Designing a minibinder against the ribonuclease P protein from Chloroflexota

Target sequence: MQRERRLRKSSDFAAARRHGRSWADPLLVLIARRNGADASRFGFAVGRRVGNAVVRNQIKRRLRALTRPVDIADGWDLLFIARQGAANSSFSELARAVSRLLKRSRVASL

Starting binder, 87 residues: SEIEEFEAYLESLGEEERKKALFEYVKGLLESILKNGSSEESNDMLYVFYGMMSDEDKDKLVKEVAKKMPEDEAYLEYIIKMLKKEQ

Folding the sequences together gives this model.
């Protein structure tokens, strides 16, 4: 039996790093993964059940505005996914959700 | 070592029981990730055990989870896309 056939500790799973980690909030999910490039990037997704195109585009615009000033360490892809509760959230509620997720994930530069 | 422990359990089962146990384990794991977020450990477990499933059971799994947790459709689609990219 060869040693190379055994699974190693989680740190040896390259695929796990490609998926990244995630943090859930009532309004949003944040996914953070290494991208293998120099620049960090933000992505935003809004599920079809959250609302019509007008509502979904509004949520995306708010998320872009909330994340634009955030200083992120190099080499991260950050994806915010809006959950159904985001449709009826205020701008300040959404801002607090973004803040909580960035703090919990520790991807923002301090 | 949770991966090793569950692998050993699966090996102790007959083929039909193993398929059922694997399916229910991955389903519960995926549901927990959708609800609570993921860690390095849960990502590793999902990668390993989802990868052990047949294509038929993978399709069934996604349909069942999407039906049970429709509010998380976008995140589910992301997870499955990433898992398929690994294969």
């Amino acid at each position: 039996m060869q040693r190379e056939r055994r699974l190693r500790k989680s740190s040896d799973f390259a695929a796990a790093r490609r998926h990244g980690r995630s943090w859930a909030d009532p309004l949003l999910v944040l996914i953070a993964r290494r991208n293998g490039a120099d620049a960090s990037r933000f992505g935003f997704a809004v599920g079809r059940r959250v609302g019509n195109a007008v509502v979904r585009n509004q949520i995306k615009r708010r998320l872009r505005a909330l994340t634009r000033p955030v200083d992120i360490a190099d080499g991260w892809d950050l994806l915010f996914i809006a959950r159904q509760g985001a449709a009826n959230s205020s701008f300040s509620e959404l801002a607090r959700a973004v803040s909580r997720l960035l703090k919990r994930s520790r991807v923002a530069s301090l | 070592s949770e991966i090793e422990e569950f692998e050993a359990y699966l090996e102790s089962l007959g083929e039909e029981e193993r398929k059922k146990a694997l399916f229910e384990y991955v389903k519960g794991l995926l549901e927990s990730i959708l609800k609570n977020g993921s860690s390095e450990e849960s990502n590793d477990m999902l990668y390993v055990f989802y990868g052990m499933m047949s294509d038929e059971d993978k399709d069934k799994l996604v349909k069942e989870v999407a039906k049970k947790m429709p509010e998380d459709e976008a995140y589910l689609e992301y997870i499955i896309k990433m898992l398929k990219k690994e294969q």

The site on this ribonuclease P protein component includes a helix carrying Phe13, Ala15, Ala16 and His19, and a sheet presenting Ser22 and the hydrophobic Val29, Ile31, Leu79 and Ile81. The target also contributes many arginines, including Arg5, Arg8, Arg48, Arg49 and Arg83. All structures and binding outcomes here are computed predictions, with nothing measured. Each round mutates the parent sequence, meaning the best binder so far.

Round 1 changes tyrosine 78 to phenylalanine and glutamate 86 to arginine, and is predicted to weaken binding. In the parent, Tyr78 rests on target Ile31 and Leu79, while Glu86 forms a salt bridge with target Arg18. The variant cannot be placed reliably, but an arginine facing an arginine is a plausible liability.

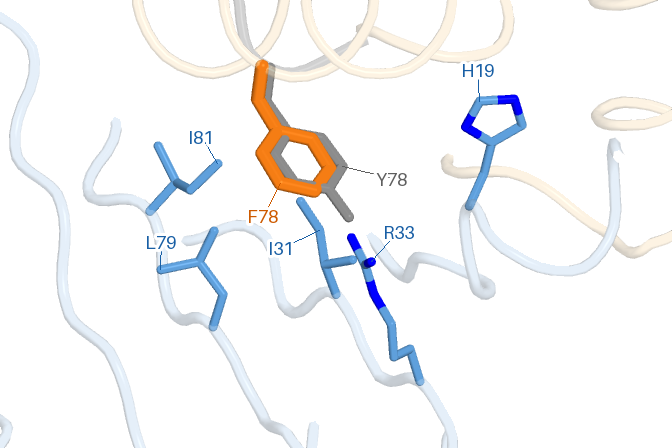
Tyrosine 78 to phenylalanine, with the old side chain gray, the new one orange, and target residues including His19, Ile31 and Leu79 blue. The close-ups each come from a single predicted structure, whose polar contacts are dashed; the text counts only contacts that most of the models share.

Round 2 takes asparagine 36 to arginine, glutamate 41 to tyrosine, asparagine 43 to glutamate and tyrosine 75 to leucine. Predicted binding is much weaker, with no dependable model of the complex. The parent's Asn43 hydrogen bonds to the backbone of target Gly20, and its Tyr75 bonds to target Ser22 while covering Val29, Ile31 and Ile81. Disturbing either could be costly.

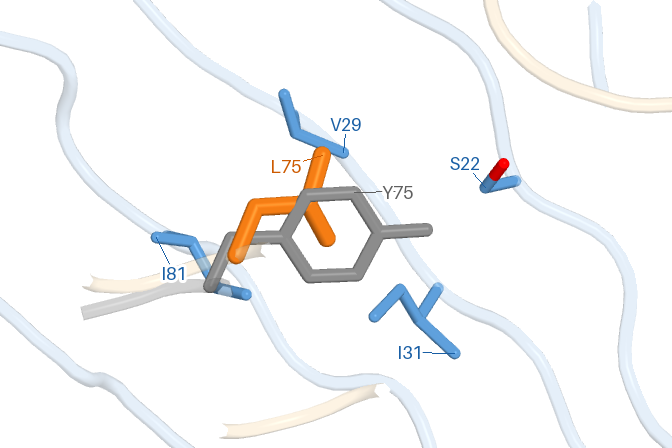
Tyrosine 75 to leucine beside target Ser22, Val29, Ile31 and Ile81.

Round 3 combines glutamate 40 to glutamine, aspartate 44 to glutamate, tyrosine 75 to phenylalanine and methionine 82 to isoleucine, and comes out far behind in the prediction. Phenylalanine lacks the hydroxyl that bonds to target Ser22. However, the other mutated positions touch target Arg21, Phe13 and His19, and the new pose is too uncertain to assign blame.

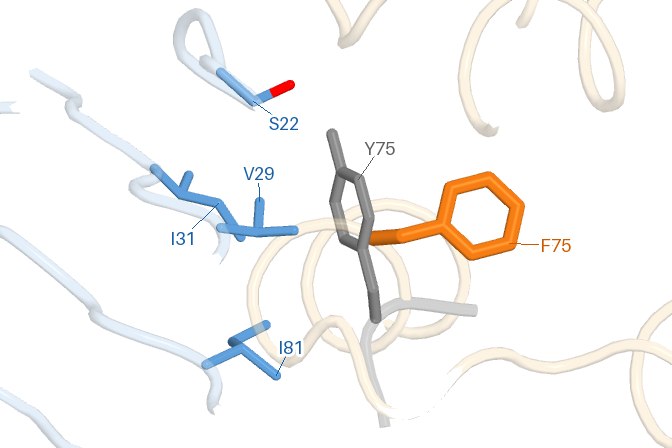
Tyrosine 75 to phenylalanine, overlaid on the parent's pose near target Ser22, Val29 and Ile31.

Round 4, tyrosine 47 to methionine with aspartate 72 to glutamine, is computed to be strongly unfavorable. Tyr47 lies against target Ala15, and Asp72 pairs with target Arg83. The new contacts are unclear, though a neutral glutamine cannot preserve that salt bridge.

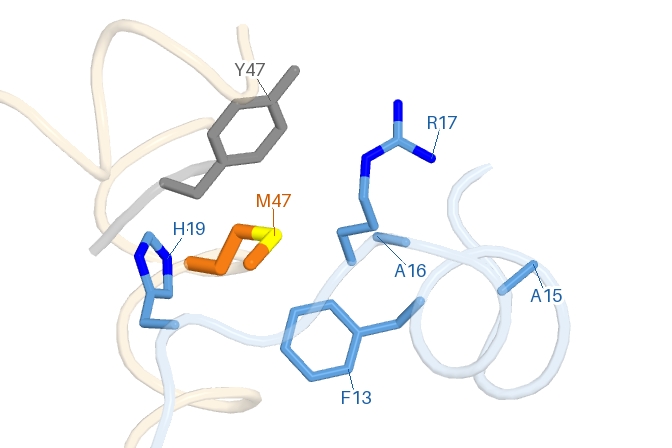
Tyrosine 47 to methionine near target Ala15, Ala16 and His19.

Round 5 changes glutamate 4 to asparagine and aspartate 44 to serine, and is predicted to strengthen binding greatly. Glu4 has no stable partner, whereas Asn4 hydrogen bonds to target Arg8. Ser44 keeps the contact with target Phe13, and a small neutral residue may suit that aromatic neighbor better than a carboxylate, which is costly to pull out of water. Binder Tyr47 also gains packing and a hydrogen bond with target His19, although binder Arg18 now sits near the like charge of target Arg5. Both mutations enter the parent sequence.

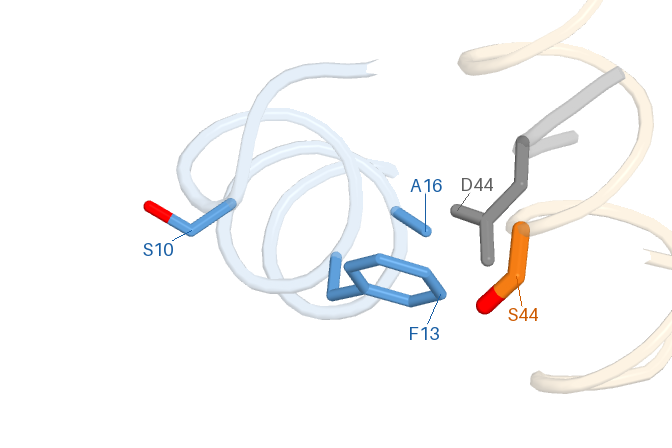
Aspartate 44 to serine beside target Ser10, Phe13 and Ala16.

Round 6 tries asparagine 4 to glutamate and asparagine 43 to proline. Predicted binding weakens sharply, and no trustworthy pose emerges. Besides replacing the asparagine bonded to target Arg8, this removes the side chain that meets target Ala16, His19 and Gly20. Proline may also distort the binder's helix.

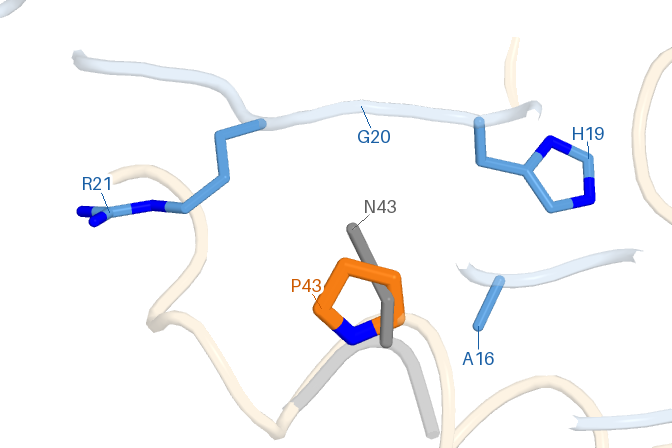
Asparagine 43 to proline near target Ala16, His19 and Gly20.

Round 7, glutamate 73 to phenylalanine plus isoleucine 79 to threonine, comes out behind in the prediction. Phe73 leans on target Arg49 but gives up the salt bridge to Arg48, while Thr79 still touches target His19. The lost charge pair seems the likelier cause.

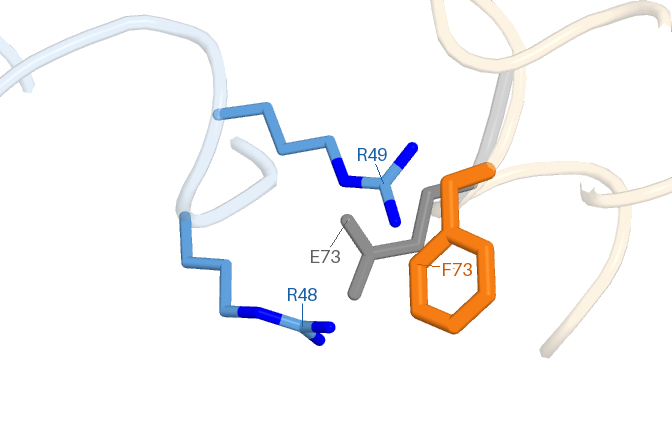
Glutamate 73 to phenylalanine beside target Arg48 and Arg49.

Round 8 takes tyrosine 47 to phenylalanine and tyrosine 75 to glutamate, and is computed to be highly unfavorable. Phe47 stays on the target helix but loses the His19 hydrogen bond and the Asp12 contact. Glu75 loses target Ser22 and Ile31 and puts a charge against Val29 and Ile81, probably a poor match even on so basic a protein.

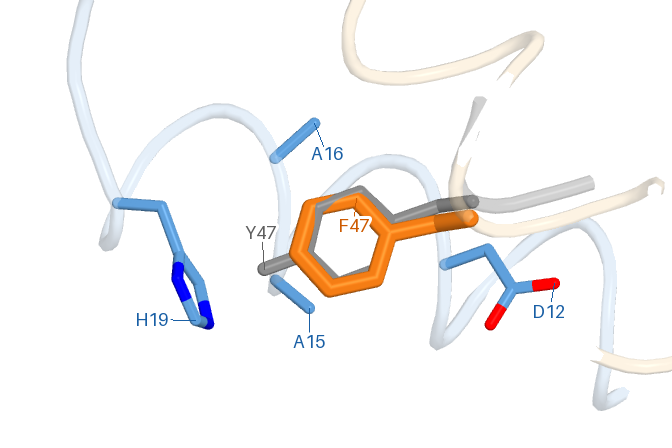
Tyrosine 47 to phenylalanine against target Asp12, Ala15, Ala16 and His19.

In round 9, serine 44 to aspartate and aspartate 72 to glutamate make predicted binding much weaker. Yet Asp44 gains a salt bridge to target Arg17, and Glu72 keeps the one to target Arg83. Meanwhile, binder Asn4 loses target Arg8 and binder Asn43 loses target Ala16. An added salt bridge apparently need not pay for changes around it.

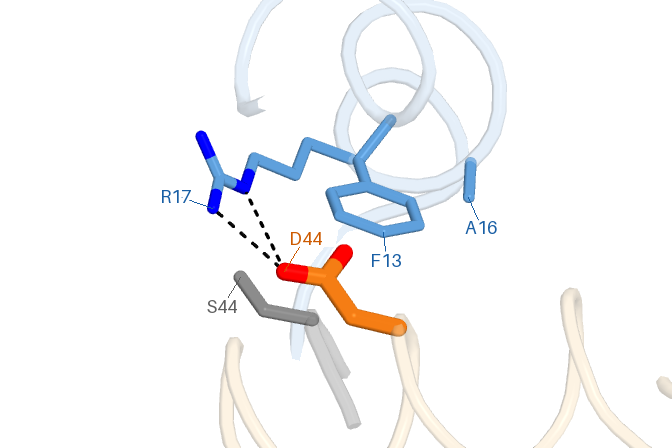
Serine 44 to aspartate near target Phe13, Ala16 and Arg17.

Round 10 brings asparagine 4 to glutamate, glutamate 7 to lysine, valine 48 to isoleucine and tyrosine 78 to isoleucine. It falls far behind in the prediction. Binder positions 4, 7 and 48 all let go of target Arg8. Ile78 touches target Leu79 and Ile81, but lacks the tyrosine's contact with Ile31 and its hydrogen bond to the His19 backbone.

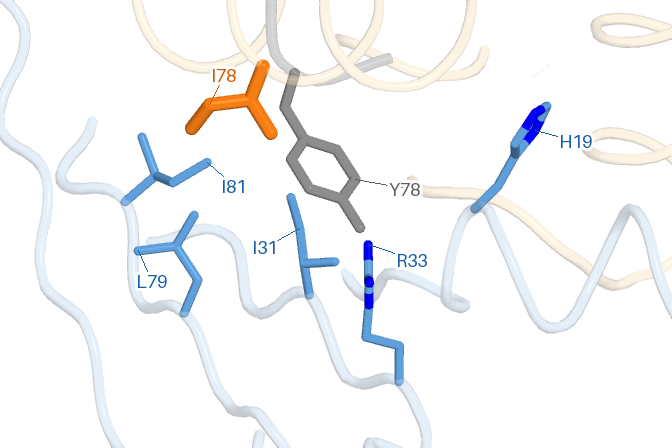
Tyrosine 78 to isoleucine among target His19, Ile31, Leu79 and Ile81.

Round 11 pairs asparagine 43 to lysine with tyrosine 78 to isoleucine, and is predicted to weaken binding greatly. The parent residues both touch target His19 and hydrogen bond to the backbone there or at Gly20. The variant's placement is uncertain, but isoleucine has no side-chain hydrogen bond to offer, and lysine brings positive charge toward a basic surface.

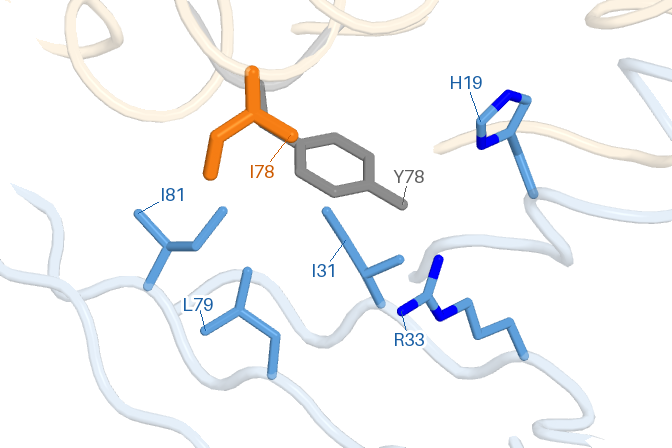
Tyrosine 78 to isoleucine with target His19, Ile31, Arg33 and Leu79.

Round 12 changes arginine 18 to glutamine, glutamate 71 to glutamine, isoleucine 79 to threonine and glutamate 86 to alanine. It comes out ahead in the prediction. Gln18 replaces a like-charge encounter with a hydrogen bond to target Arg5, which binder Met52 now also touches. That is an appealing explanation, though no variant isolates it. Gln71 remains peripheral, Thr79 keeps target His19, and Ala86 gives up the salt bridge to target Arg18. All four mutations carry forward into the parent sequence.

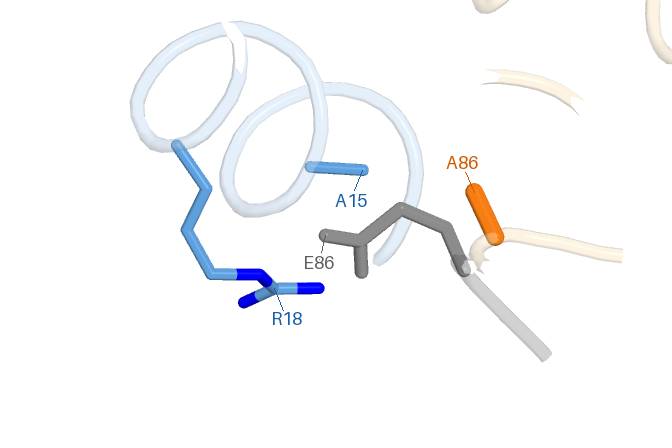
Glutamate 86 to alanine beside target Ala15 and Arg18.

Round 13 tries glutamate 15 to glutamine, asparagine 43 to aspartate, glutamine 71 to lysine and glutamate 77 to leucine. Predicted binding is far weaker, without a reliable bound arrangement. Aspartate cannot donate a hydrogen bond to the target's Gly20 backbone as asparagine can, and leucine cannot form Glu77's salt bridge with target Arg48. Either may contribute.

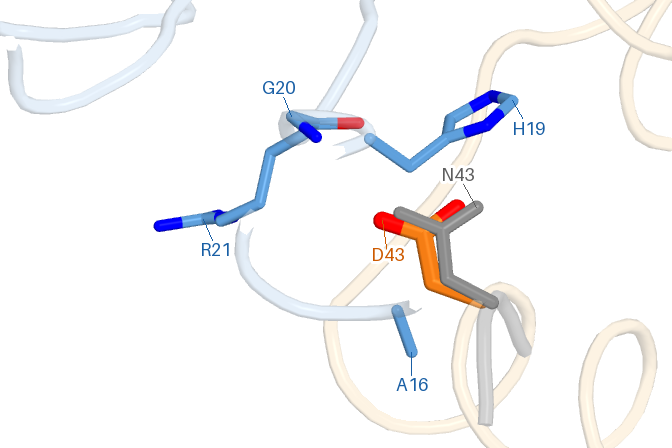
Asparagine 43 to aspartate, overlaid on the parent's pose near target Ala16, His19 and Gly20.

Round 14, glutamine 18 to tyrosine with serine 44 to tyrosine, is computed to be very unfavorable. Tyr18 trades the hydrogen bond to target Arg5 for contact with Arg3. Tyr44 reaches target Ser10 and Ala16, but binder Ile3 loses target Phe13, and binder Val48 loses target Arg8 and Asp12. The larger ring may be wedging its neighbors away.

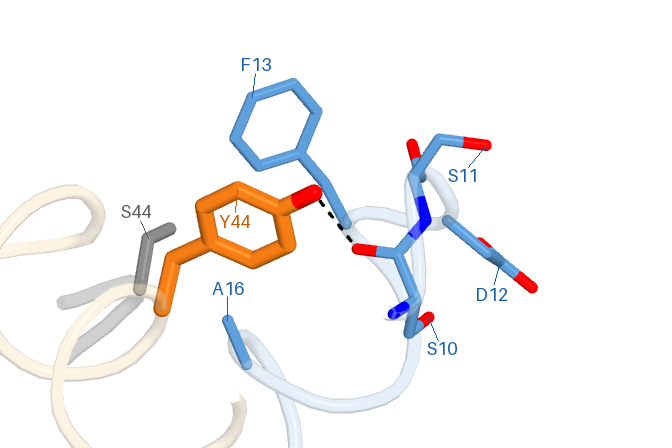
Serine 44 to tyrosine beside target Ser10, Phe13 and Ala16.

With valine 48 to methionine and glutamate 73 to aspartate, round 15 has weaker predicted binding. Val48 nestles among target Arg8, Asp12 and Phe13, whereas Met48 only grazes Asp12. Asp73 retains the hydrogen bond to the target's Arg48 backbone but loses the salt bridges to Arg48 and Arg49, presumably for lack of reach.

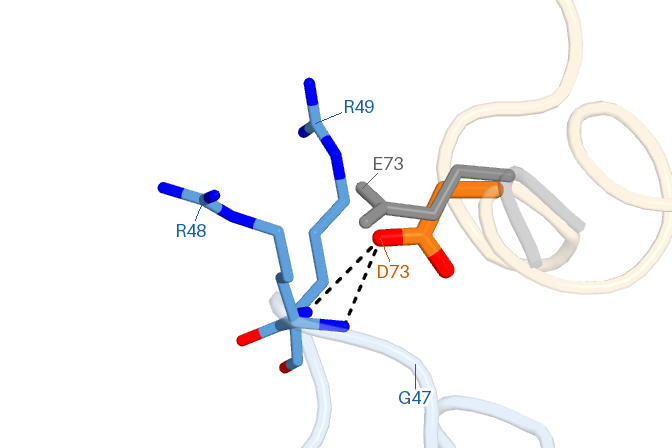
Glutamate 73 to aspartate near target Gly47, Arg48 and Arg49.

Round 16 takes glutamate 11 to methionine and serine 38 to glutamine, and lands far behind in the prediction. Position 11 hardly engages the target either way. Gln38 keeps hydrogen bonding to target Ser22 and adds contacts with His19 and Arg21, while binder Gly51 loses its bond to target Arg6. These contacts do not readily explain so large a drop.

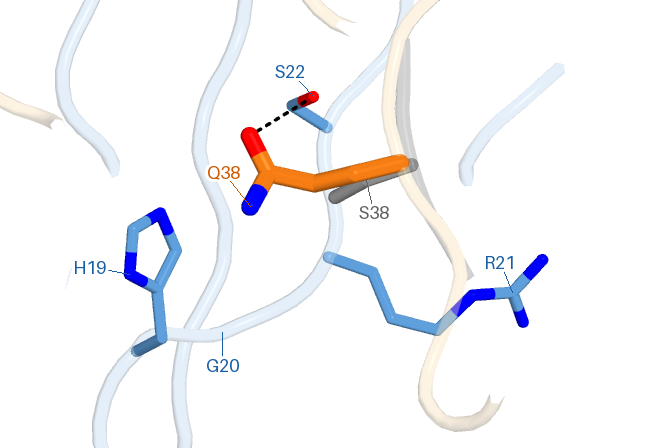
Serine 38 to glutamine beside target His19, Arg21 and Ser22.

Round 17 combines isoleucine 3 to valine, leucine 10 to phenylalanine, aspartate 72 to glutamate and glutamate 73 to aspartate. The set is predicted to weaken binding substantially, and its pose is unresolved. Charge is conserved, so altered reach toward target Arg83, Arg48 and Arg49 may matter, as may trimming Ile3 where it meets target Phe13.

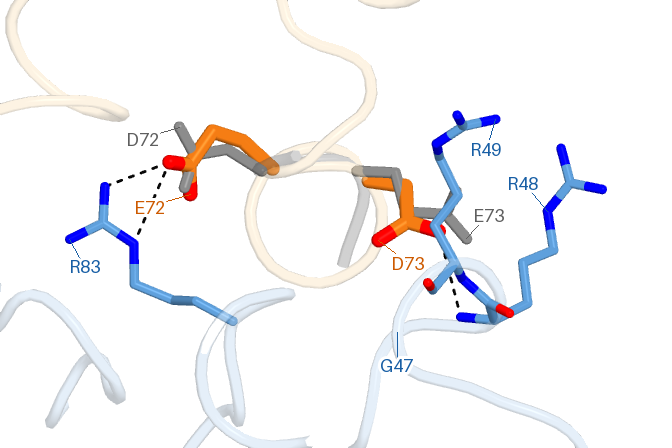
Glutamate 73 to aspartate and aspartate 72 to glutamate near target Arg48, Arg49 and Arg83.

Round 18 changes glutamate 7 to serine, leucine 10 to isoleucine, tyrosine 47 to threonine and tyrosine 78 to isoleucine, and is computed to be strongly unfavorable. There is no credible complex to inspect. Likely costs are the salt bridge to target Arg8 and the aromatic rings that engage target His19.

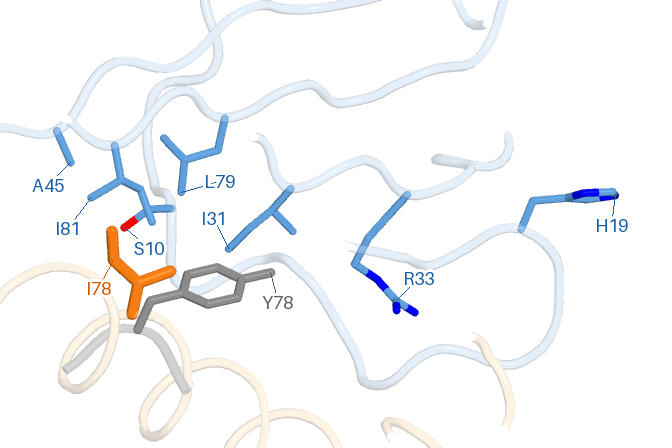
Tyrosine 78 to isoleucine near target His19, Ile31, Leu79 and Ile81.

Round 19 tries glutamate 11 to arginine, alanine 74 to glycine, tyrosine 75 to phenylalanine and alanine 86 to glutamate. Predicted binding is much weaker. Phe75 keeps its hydrophobic contacts but loses target Ser22, and Glu86 regains target Arg18. The binder also shifts, detaching Ile3 from target Phe13, and Asn4 and Glu7 from target Arg8. Which mutation drives the shift is unclear.

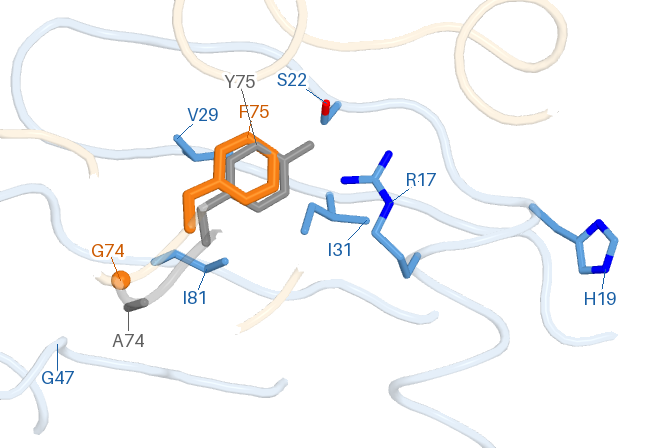
Tyrosine 75 to phenylalanine and alanine 74 to glycine near target Ser22, Ile31, Gly47 and Ile81.

The best design overall comes from round 12, with predicted binding far stronger than at the start. It carries Asn4, Gln18, Ser44, Gln71, Thr79 and Ala86.

Final sequence: SEINEFEAYLESLGEEEQKKALFEYVKGLLESILKNGSSEESNSMLYVFYGMMSDEDKDKLVKEVAKKMPQDEAYLEYTIKMLKKAQ

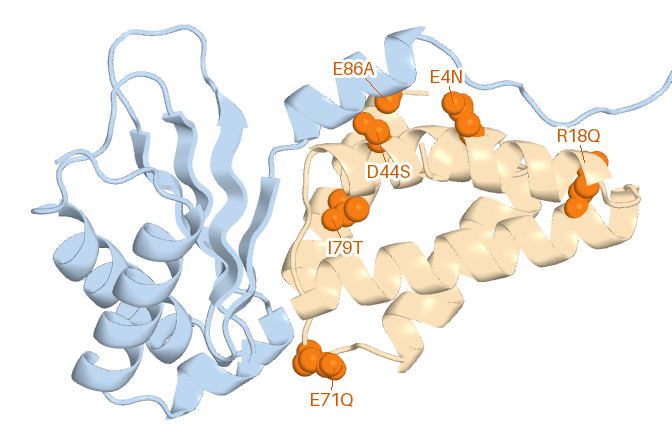
The final complex, with the target pale blue, the binder pale orange, and side chains that differ from the start as orange spheres.

The predictions favor a binder with tyrosines at 47, 75 and 78, whose rings cover the target's helix and hydrophobic sheet while hydrogen bonding to its His19 or Ser22. They also favor Ser38 paired with target Ser22, an asparagine at 43 for the target's Gly20 backbone, and compact residues around target Phe13: serine at 44 and valine at 48, alongside Ile3. Because the mutations come in groups, these individual preferences remain inferences.

Around that core, the predictions favor acids that reach specific target arginines: Glu7 for Arg8, Asp72 for Arg83, Glu73 for Arg48 and Arg49, and Glu77 for Arg48. Neutral amides at binder positions 4 and 18 suit target Arg8 and Arg5. They disfavor charge against the hydrophobic patches, positive residues facing the arginines, extra bulk at 38, 44 or 48, and seemingly conservative swaps that remove a tyrosine hydroxyl or shorten Glu73.